# Editing a minibinder against an EAL domain-containing protein

The starting design is a 69-residue minibinder that lays two helices against a mostly helical patch on an EAL domain-containing protein from Pseudomonadota.

Target sequence: MPPIRFIPAAERYGLMPLIDRWVVSHAFSVLAQRQAAADSDPIATCAINLSGPTFGDQAFLGFLREQFARFNIPPQQVCFEITETSAIANLGSAMHFIGELKSLGCRFSLDDFGAGMSSFGYLKHLPVDYLKIDGSFVKDMLEDPIDRAMVESINQIGHVMGKLTIAEFVETPEIMQALAEVGVDYAQGYAIARPLPFGHEVRFSAYGEPVPAVFL

Starting binder: PSDEAEMLERAIRIFERNLEVFRRAAKAEDDSDGDDERSRRRRRFLRKMIAMAEAIAEFLKEELREEEQ

Structure prediction before any mutation:
């Protein structure tokens, strides 16, 4: 069964925390495997999506500590990704959860910006480290002045709020240069044929595969 | 003027310039029949960006007034 077909049933029966646990175990296994490969570039960040129900799962923190120890993964290499909608729906639990994992050394990224945001105060108080700029704006930013303005404004919102910014779906050197000119902090999705000095990000979710990211 | 004041002034100019871009685009989208997923996402995002940009610009202007005093 593809993940998208079973997610509504998993949500109905309260199974999303189990799915998130499976994703973490899989991602950490892959990280451990890459650490063993002698010729791999260093991984700066492993991105893992978490669902909203996981914020209320009291046992999940204990599970994570066990997984970090089991696979010998430095928490500093892990960035959890949460959606704005999930964070808003469970704000108190999200803030507590983020605080605990940041004290371990993990980082947090806010994904799907604009889907549920209604006020400035919410974003200012959410202790995420990164704001993700959606690839649909990035892809056309060289040709569409509206998309360029959106990338630029999202970047400014992030920086005003004390967040770093990550651009998705970066496919060409020309887009990467434009993002650097805007001041975006990271790019993700660029297929790298050449070594880069800052390492790369590996992203995991039930829906996605790892992609490289670079520091801009 | 301080470095903080210069940063605030730059940020205000960026938001105000892009706010005008977003307002013009939102008017054009309201006048059009575009109905693909990209057009619907753009309309929704434009309205939210305008509201947020207005609130942030006012916040930054207040911060600048305090910094210059």
């Amino acid at each position: 069964m593809p993940p998208i077909r079973f997610i509504p049933a998993a949500e109905r029966y309260g199974l999303m925390p189990l799915i998130d646990r499976w994703v973490v175990s899989h991602a950490f296994s892959v990280l451990a495997q890459r650490q063993a490969a002698a010729d791999s570039d260093p991984i700066a960040t492993c991105a893992i999506n978490l669902s909203g129900p996981t914020f209320g799962d009291q046992a999940f923190l204990g599970f994570l500590r066990e997984q970090f120890a089991r696979f010998n993964i430095p928490p500093q290499q892990v960035c959890f990704e949460i959606t704005e909608t999930s964070a808003i729906a469970n704000l108190g639990s999200a803030m507590h959860f983020i605080g605990e994992l940041k004290s371990l050394g993990c980082r947090f990224s806010l994904d799907d910006f604009g889907a549920g945001m209604s006020s400035f105060g919410y974003l200012k108080h959410l202790p995420v480290d990164y704001l993700k700029i959606d690839g649909s704006f990035v892809k056309d930013m060289l040709e569409d002045p509206i998309d360029r303005a959106m990338v630029e404004s999202i970047n400014q919102i992030g920086h005003v709020m004390g967040k770093l910014t990550i651009a998705e779906f970066v496919e060409t050197p020309e887009i990467m240069q434009a993002l650097a000119e805007v001041g975006v902090d990271y790019a993700q999705g660029y297929a790298i044929a050449r070594p880069l000095p800052f390492g790369h990000e590996v992203r995991f979710s039930a829906y996605g595969e790892p992609v490289p990211a670079v520091f801009l | 003027p301080s470095d903080e004041a210069e940063m605030l002034e730059r940020a205000i100019r960026i938001f105000e310039r892009n706010l005008e871009v977003f307002r013009r685009a939102a008017k054009a989208e309201d006048d059009s029949d575009g109905d693909d997923e990209r057009s619907r996402r753009r309309r929704r995002f434009l309205r939210k960006m305008i509201a947020m940009a207005e609130a942030i610009a006012e916040f930054l202007k207040e911060e600048l007034r305090e910094e210059e005093q």

The binder's first helix follows the target from Ile146 to Ile157, with binder Asn18 and Arg17 making polar contacts among nonpolar neighbours. Its second helix covers hydrophobic target residues, including Phe113, Phe120, Phe137 and Val160. All structures here are computed, so every effect on binding is a prediction, not a measurement.

Each candidate is made from the parent, the best design so far.

## Tyrosine in place of Met52

Q: Binder Met52, on the second helix, rests against target Phe113 and Met117. What does tyrosine do here?

A: Predicted binding is about the same, and the parent stays. Tyr52 only grazes target Met117, Ser118 and Phe120, suggesting that the rigid ring finds no snug fit.

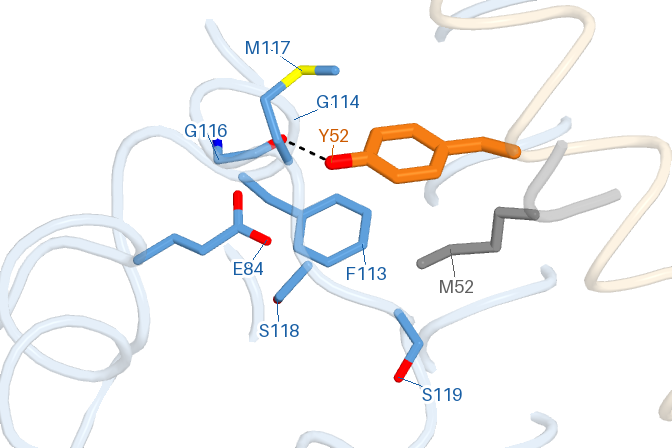
Tyrosine (orange) in place of binder Met52 (gray), with target residues in blue, including Phe113, Met117 and Ser118. These views use one predicted model apiece and draw its polar contacts as dashes; some don't hold up in repeat predictions, and the text doesn't count them.

## Methionine in place of Phe15, leucine in place of Phe22

Q: On the first helix, Phe15 touches target Gln156 and Ile157, while Phe22 meets target Ala149, Met150 and Ser153. What if they become methionine and leucine, respectively?

A: The pair leaves predicted binding essentially unchanged and is not kept. Met15 has no consistent partner and Leu22 just brushes target Met150, so the contacts don't explain why the candidate holds level.

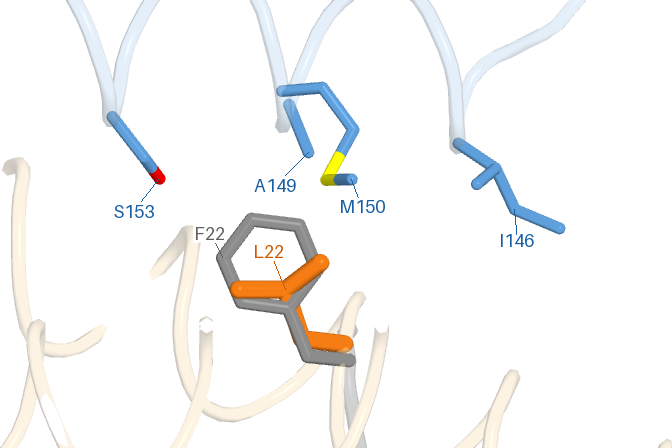
Leucine in place of binder Phe22, with target Ile146, Ala149, Met150 and Ser153.

## Glutamate in place of Leu60

Q: Leu60, late in the second helix, sits against target Val160. How does glutamate fare?

A: It is predicted to weaken binding, so leucine stays. The candidate has no reliable modelled placement, but a charge probably makes a poor partner for the nonpolar valine.

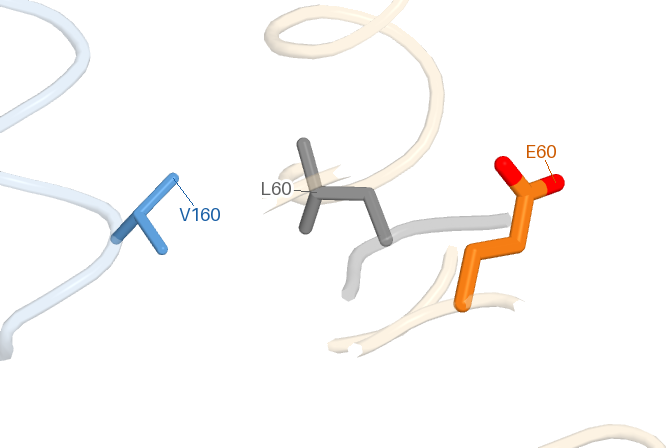
Glutamate in place of binder Leu60, with target Val160.

## Leucine in place of Ala25

Q: Ala25, on the first helix, touches target Ile146. What happens with leucine?

A: The result is a predicted loss, and alanine stays. How this candidate sits is uncertain. The helix may pass too close to the target here to admit a larger side chain.

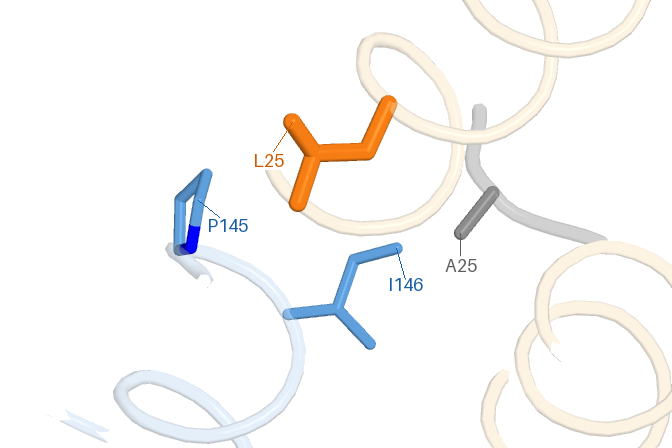
Leucine in place of binder Ala25, with target Pro145 and Ile146.

## Leucine in place of Phe15

Q: Binder Phe15 lies against target Gln156 and Ile157. What does leucine change?

A: This candidate is predicted to bind more tightly and becomes the parent. Leu15 contacts target Ser153 and Ile157. A compact nonpolar side chain may nest against the target helix more easily than a ring.

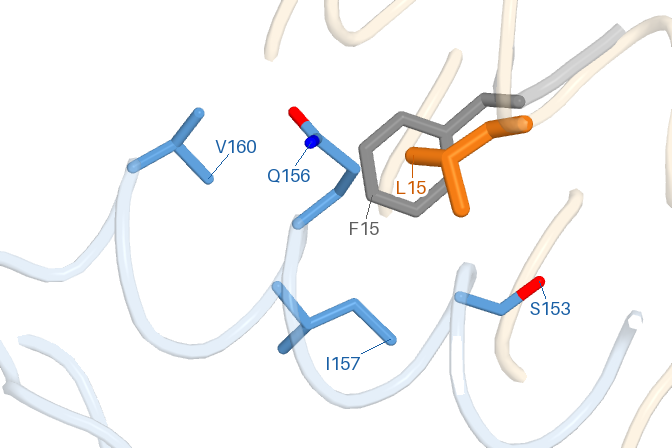
Leucine in place of binder Phe15, with target Ser153, Gln156, Ile157 and Val160.

## Isoleucine in place of Leu15, methionine in place of Phe22

Q: Binder Leu15 now touches target Ser153 and Ile157, and binder Phe22 touches target Ala149 and Met150. What about isoleucine at 15 with methionine at 22?

A: Together they are predicted to weaken binding, and neither is kept. Ile15 only skims target Ile157, as Met22 does target Ser153. Looser packing is a likely cause, though either edit could be responsible.

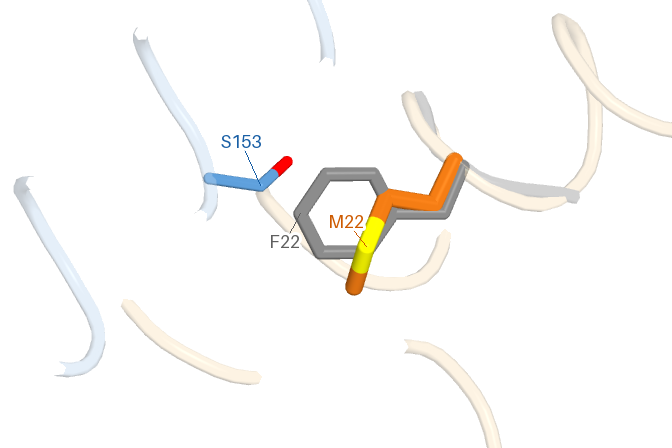
Methionine in place of binder Phe22 near target Ser153, with the old binder overlaid on the new pose.

## Valine in place of Phe22, methionine in place of Leu60

Q: Binder Phe22 covers target Ala149 and Met150, while binder Leu60 meets target Val160. How do valine at 22 and methionine at 60 compare?

A: They bring a large predicted loss and are dropped. No dependable bound arrangement emerges. Valine may be too short to fill the ring's space, but its effect cannot be separated from methionine's.

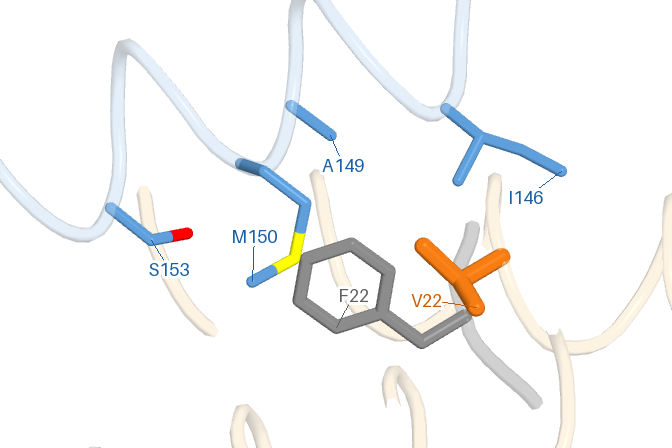
Valine in place of binder Phe22, with target Ile146, Ala149, Met150 and Ser153.

## Arginine in place of Ala11

Q: Ala11, on the first helix, scarcely reaches target Gln156 and Val160. What does arginine do?

A: Predicted binding holds level, and the parent stays. Arg11 hydrogen-bonds to target Gln156, and binder Val21 picks up target Ile146. The new bond may only repay the cost of pinning down a flexible, hydrated side chain.

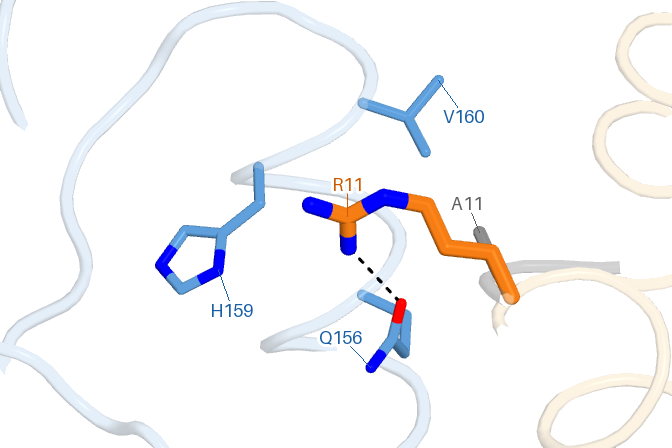
Arginine in place of binder Ala11, with target Gln156, His159 and Val160.

## Leucine in place of Met7

Q: Met7, early in the first helix, lightly touches target Val160. What if it becomes leucine?

A: There is no clear predicted change, and the edit is set aside. Leu7 makes the same glancing contact, as might be expected at an interface's rim. Elsewhere, binder Val21 and Lys48 gain contacts with target Ile146 and Met117, respectively.

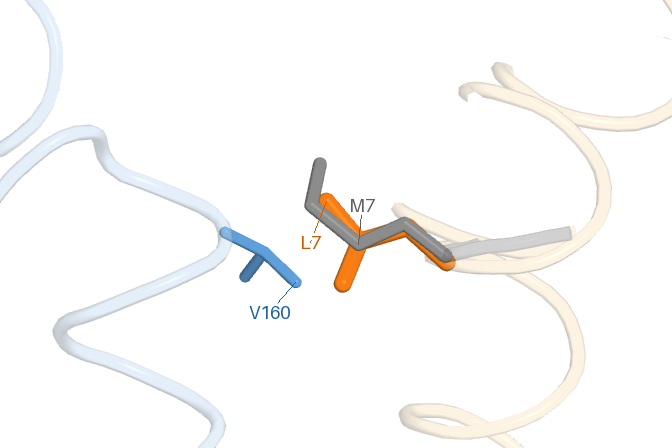
Leucine in place of binder Met7, with target Val160.

## Phenylalanine in place of Asn18

Q: Asn18, on the first helix, sits against target Ala149 and hydrogen-bonds to its backbone and to target Glu152 and Ser153. How does phenylalanine fare?

A: The candidate is predicted to bind far more weakly and is discarded. Its position on the target is unresolved. Phenylalanine's side chain cannot make those hydrogen bonds, and its bulk probably crowds the site too.

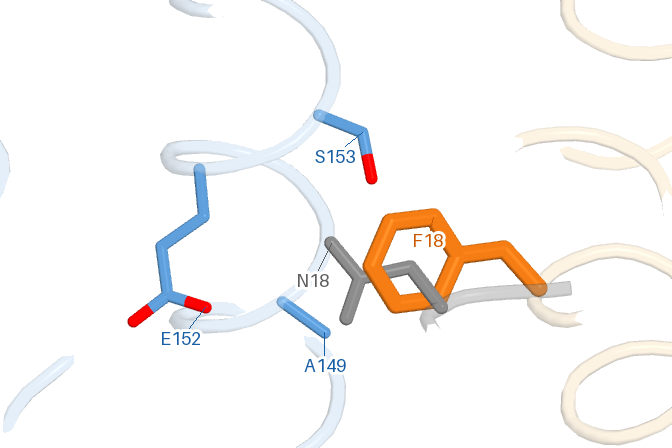
Phenylalanine in place of binder Asn18, with target Ala149, Glu152 and Ser153.

## Valine in place of Ile14, methionine in place of Phe59

Q: In the parent, Ile14 on the first helix touches target Gln156, and Phe59 on the second touches target Met161. What follows from valine at 14 and methionine at 59?

A: Predicted binding is much the same, so neither carries forward. Val14 meets target Glu152 and Gln156, and Met59 meets target Phe120 and Met161. These nonpolar replacements appear to do comparable work.

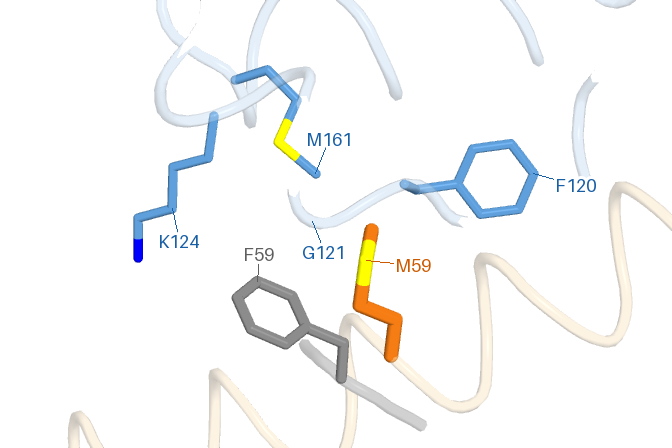
Methionine in place of binder Phe59, with target Phe120, Gly121, Lys124 and Met161.

## Arginine in place of Ala11, glutamate in place of Ala55

Q: Binder Ala11 grazes target Gln156 and Val160, and Ala55 on the second helix rests on target Phe120. What do arginine at 11 and glutamate at 55 do together?

A: They give a predicted gain, making this the new parent. Arg11 lies against target Gln156 and hydrogen-bonds to it, while Glu55 touches target Phe120 and hydrogen-bonds to its backbone. Other packing shifts too, with binder Met52 losing target Phe113. Arginine alone is neutral on the same parent, so glutamate seems to matter, by itself or in partnership.

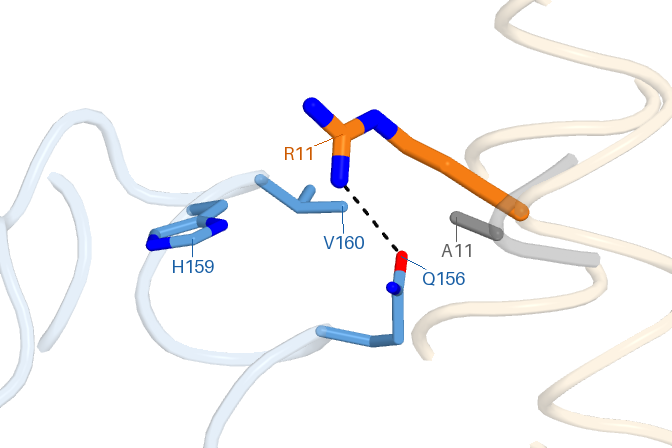
Arginine in place of binder Ala11, with target Gln156, His159 and Val160.

## Glutamine in place of Phe22, histidine in place of Arg42

Q: Binder Phe22 contacts target Ala149, Met150 and Ser153, while Arg42 on the second helix now just brushes target Asp144 and Ile146. What about glutamine at 22 and histidine at 42?

A: This candidate is predicted to bind more weakly and is not kept. Of the ring's partners, Gln22 retains only Ser153. His42 meets target Ser136 and Phe137 and hydrogen-bonds to target Asp147. Binder Arg38 gains salt bridges, but binder Arg11 and Arg17 lose their polar links to target Gln156 and Glu152. The losses plausibly outweigh the additions, though neither edit is isolated.

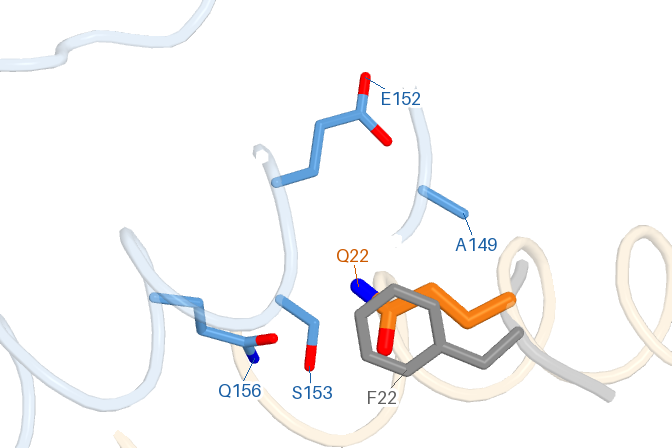
Glutamine in place of binder Phe22, with target Ala149, Glu152, Ser153 and Gln156 and the old binder overlaid on the new pose.

## Valine in place of Ile56

Q: Ile56, on the second helix, sits among target Phe120, Ile157 and Val160. What does valine do?

A: It is predicted to strengthen binding and joins the parent. Val56 keeps the same partners, while binder Met52 trades target Met117 for Phe113. The contacts offer no clear explanation, though a smaller side chain may let the helix settle more comfortably.

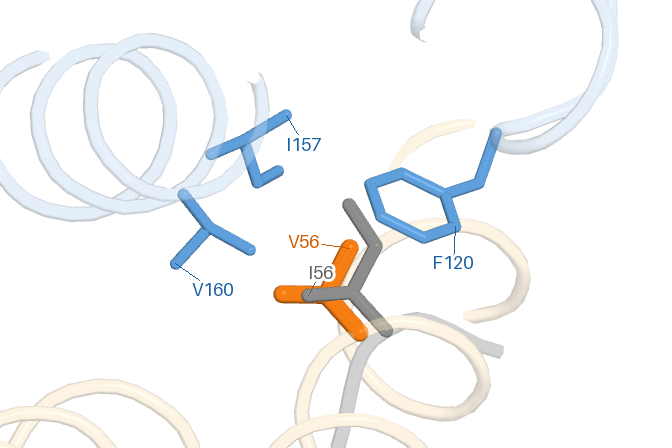
Valine in place of binder Ile56, with target Phe120, Ile157 and Val160.

## Isoleucine in place of Phe22

Q: Binder Phe22 still spans target Ala149, Met150 and Ser153. How does isoleucine compare?

A: The edit brings a predicted loss, so phenylalanine stays. Ile22 keeps target Ala149 and Met150 but misses Ser153. Among other shifts, binder Asn18 loses its hydrogen bond to that serine. Branching close to the backbone may fit poorly here and disturb the neighbours.

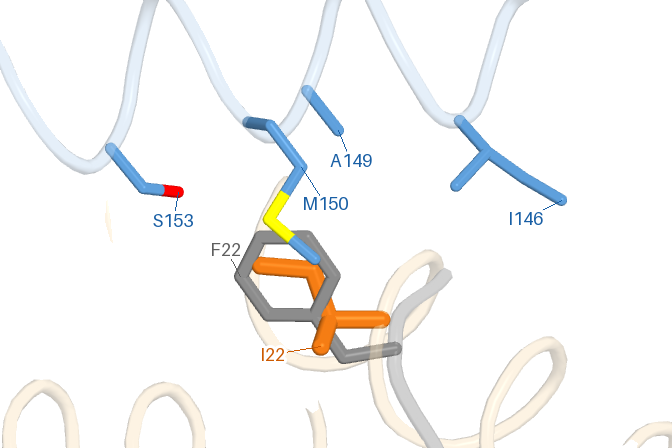
Isoleucine in place of binder Phe22, with target Ile146, Ala149, Met150 and Ser153.

## Aspartate in place of Arg11

Q: Binder Arg11 lies along target Gln156 and hydrogen-bonds to it. What happens with aspartate?

A: Binding is predicted to weaken, and arginine stays. Asp11 holds target Gln156 only through a backbone hydrogen bond. Its short, acidic side chain probably cannot reproduce arginine's reach or hydrogen-bond donation.

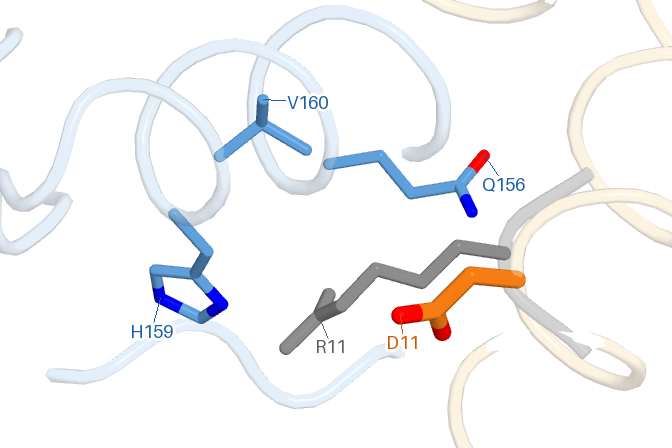
Aspartate in place of binder Arg11, with target Gln156, His159 and Val160.

## The final design

The best design carries arginine in place of Ala11, leucine in place of Phe15, glutamate in place of Ala55 and valine in place of Ile56. It is predicted to bind far more tightly than the start, with a confidently modelled interface.

Final binder: PSDEAEMLERRIRILERNLEVFRRAAKAEDDSDGDDERSRRRRRFLRKMIAMAEEVAEFLKEELREEEQ

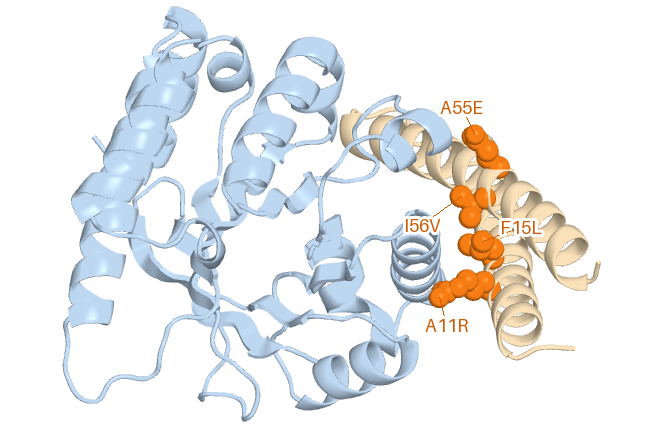
The final complex, with the target pale blue, the binder pale orange and side chains that differ from the start as orange spheres.

## What this target wants

On the binder's first helix, the predictions favor a compact hydrogen-bonding residue, Asn18, facing target Glu152 and Ser153, with binder Arg17 forming a salt bridge alongside. Around it they favor leucine at 15, phenylalanine at 22 and a small residue at 25. No candidate replacing Phe22 improves on its parent, although one carrying leucine holds level. At 11, arginine suits target Gln156 better than aspartate does.

On the second helix, the modelled interface is mostly nonpolar. Binder Phe45, Leu46 and Met49, none of them edited, cover target Met150. Binder Met52, Val56, Phe59 and Leu60 line the patch around target Phe120, Ile157 and Val160. The predictions prefer valine to isoleucine at 56, and favor glutamate at 55 alongside Arg11, although the glutamate's hydrogen bond is absent from the final model.

They argue against a bulky ring at 18, leucine at 25, an acid at 11 or 60, and isoleucine, or probably valine, at 22.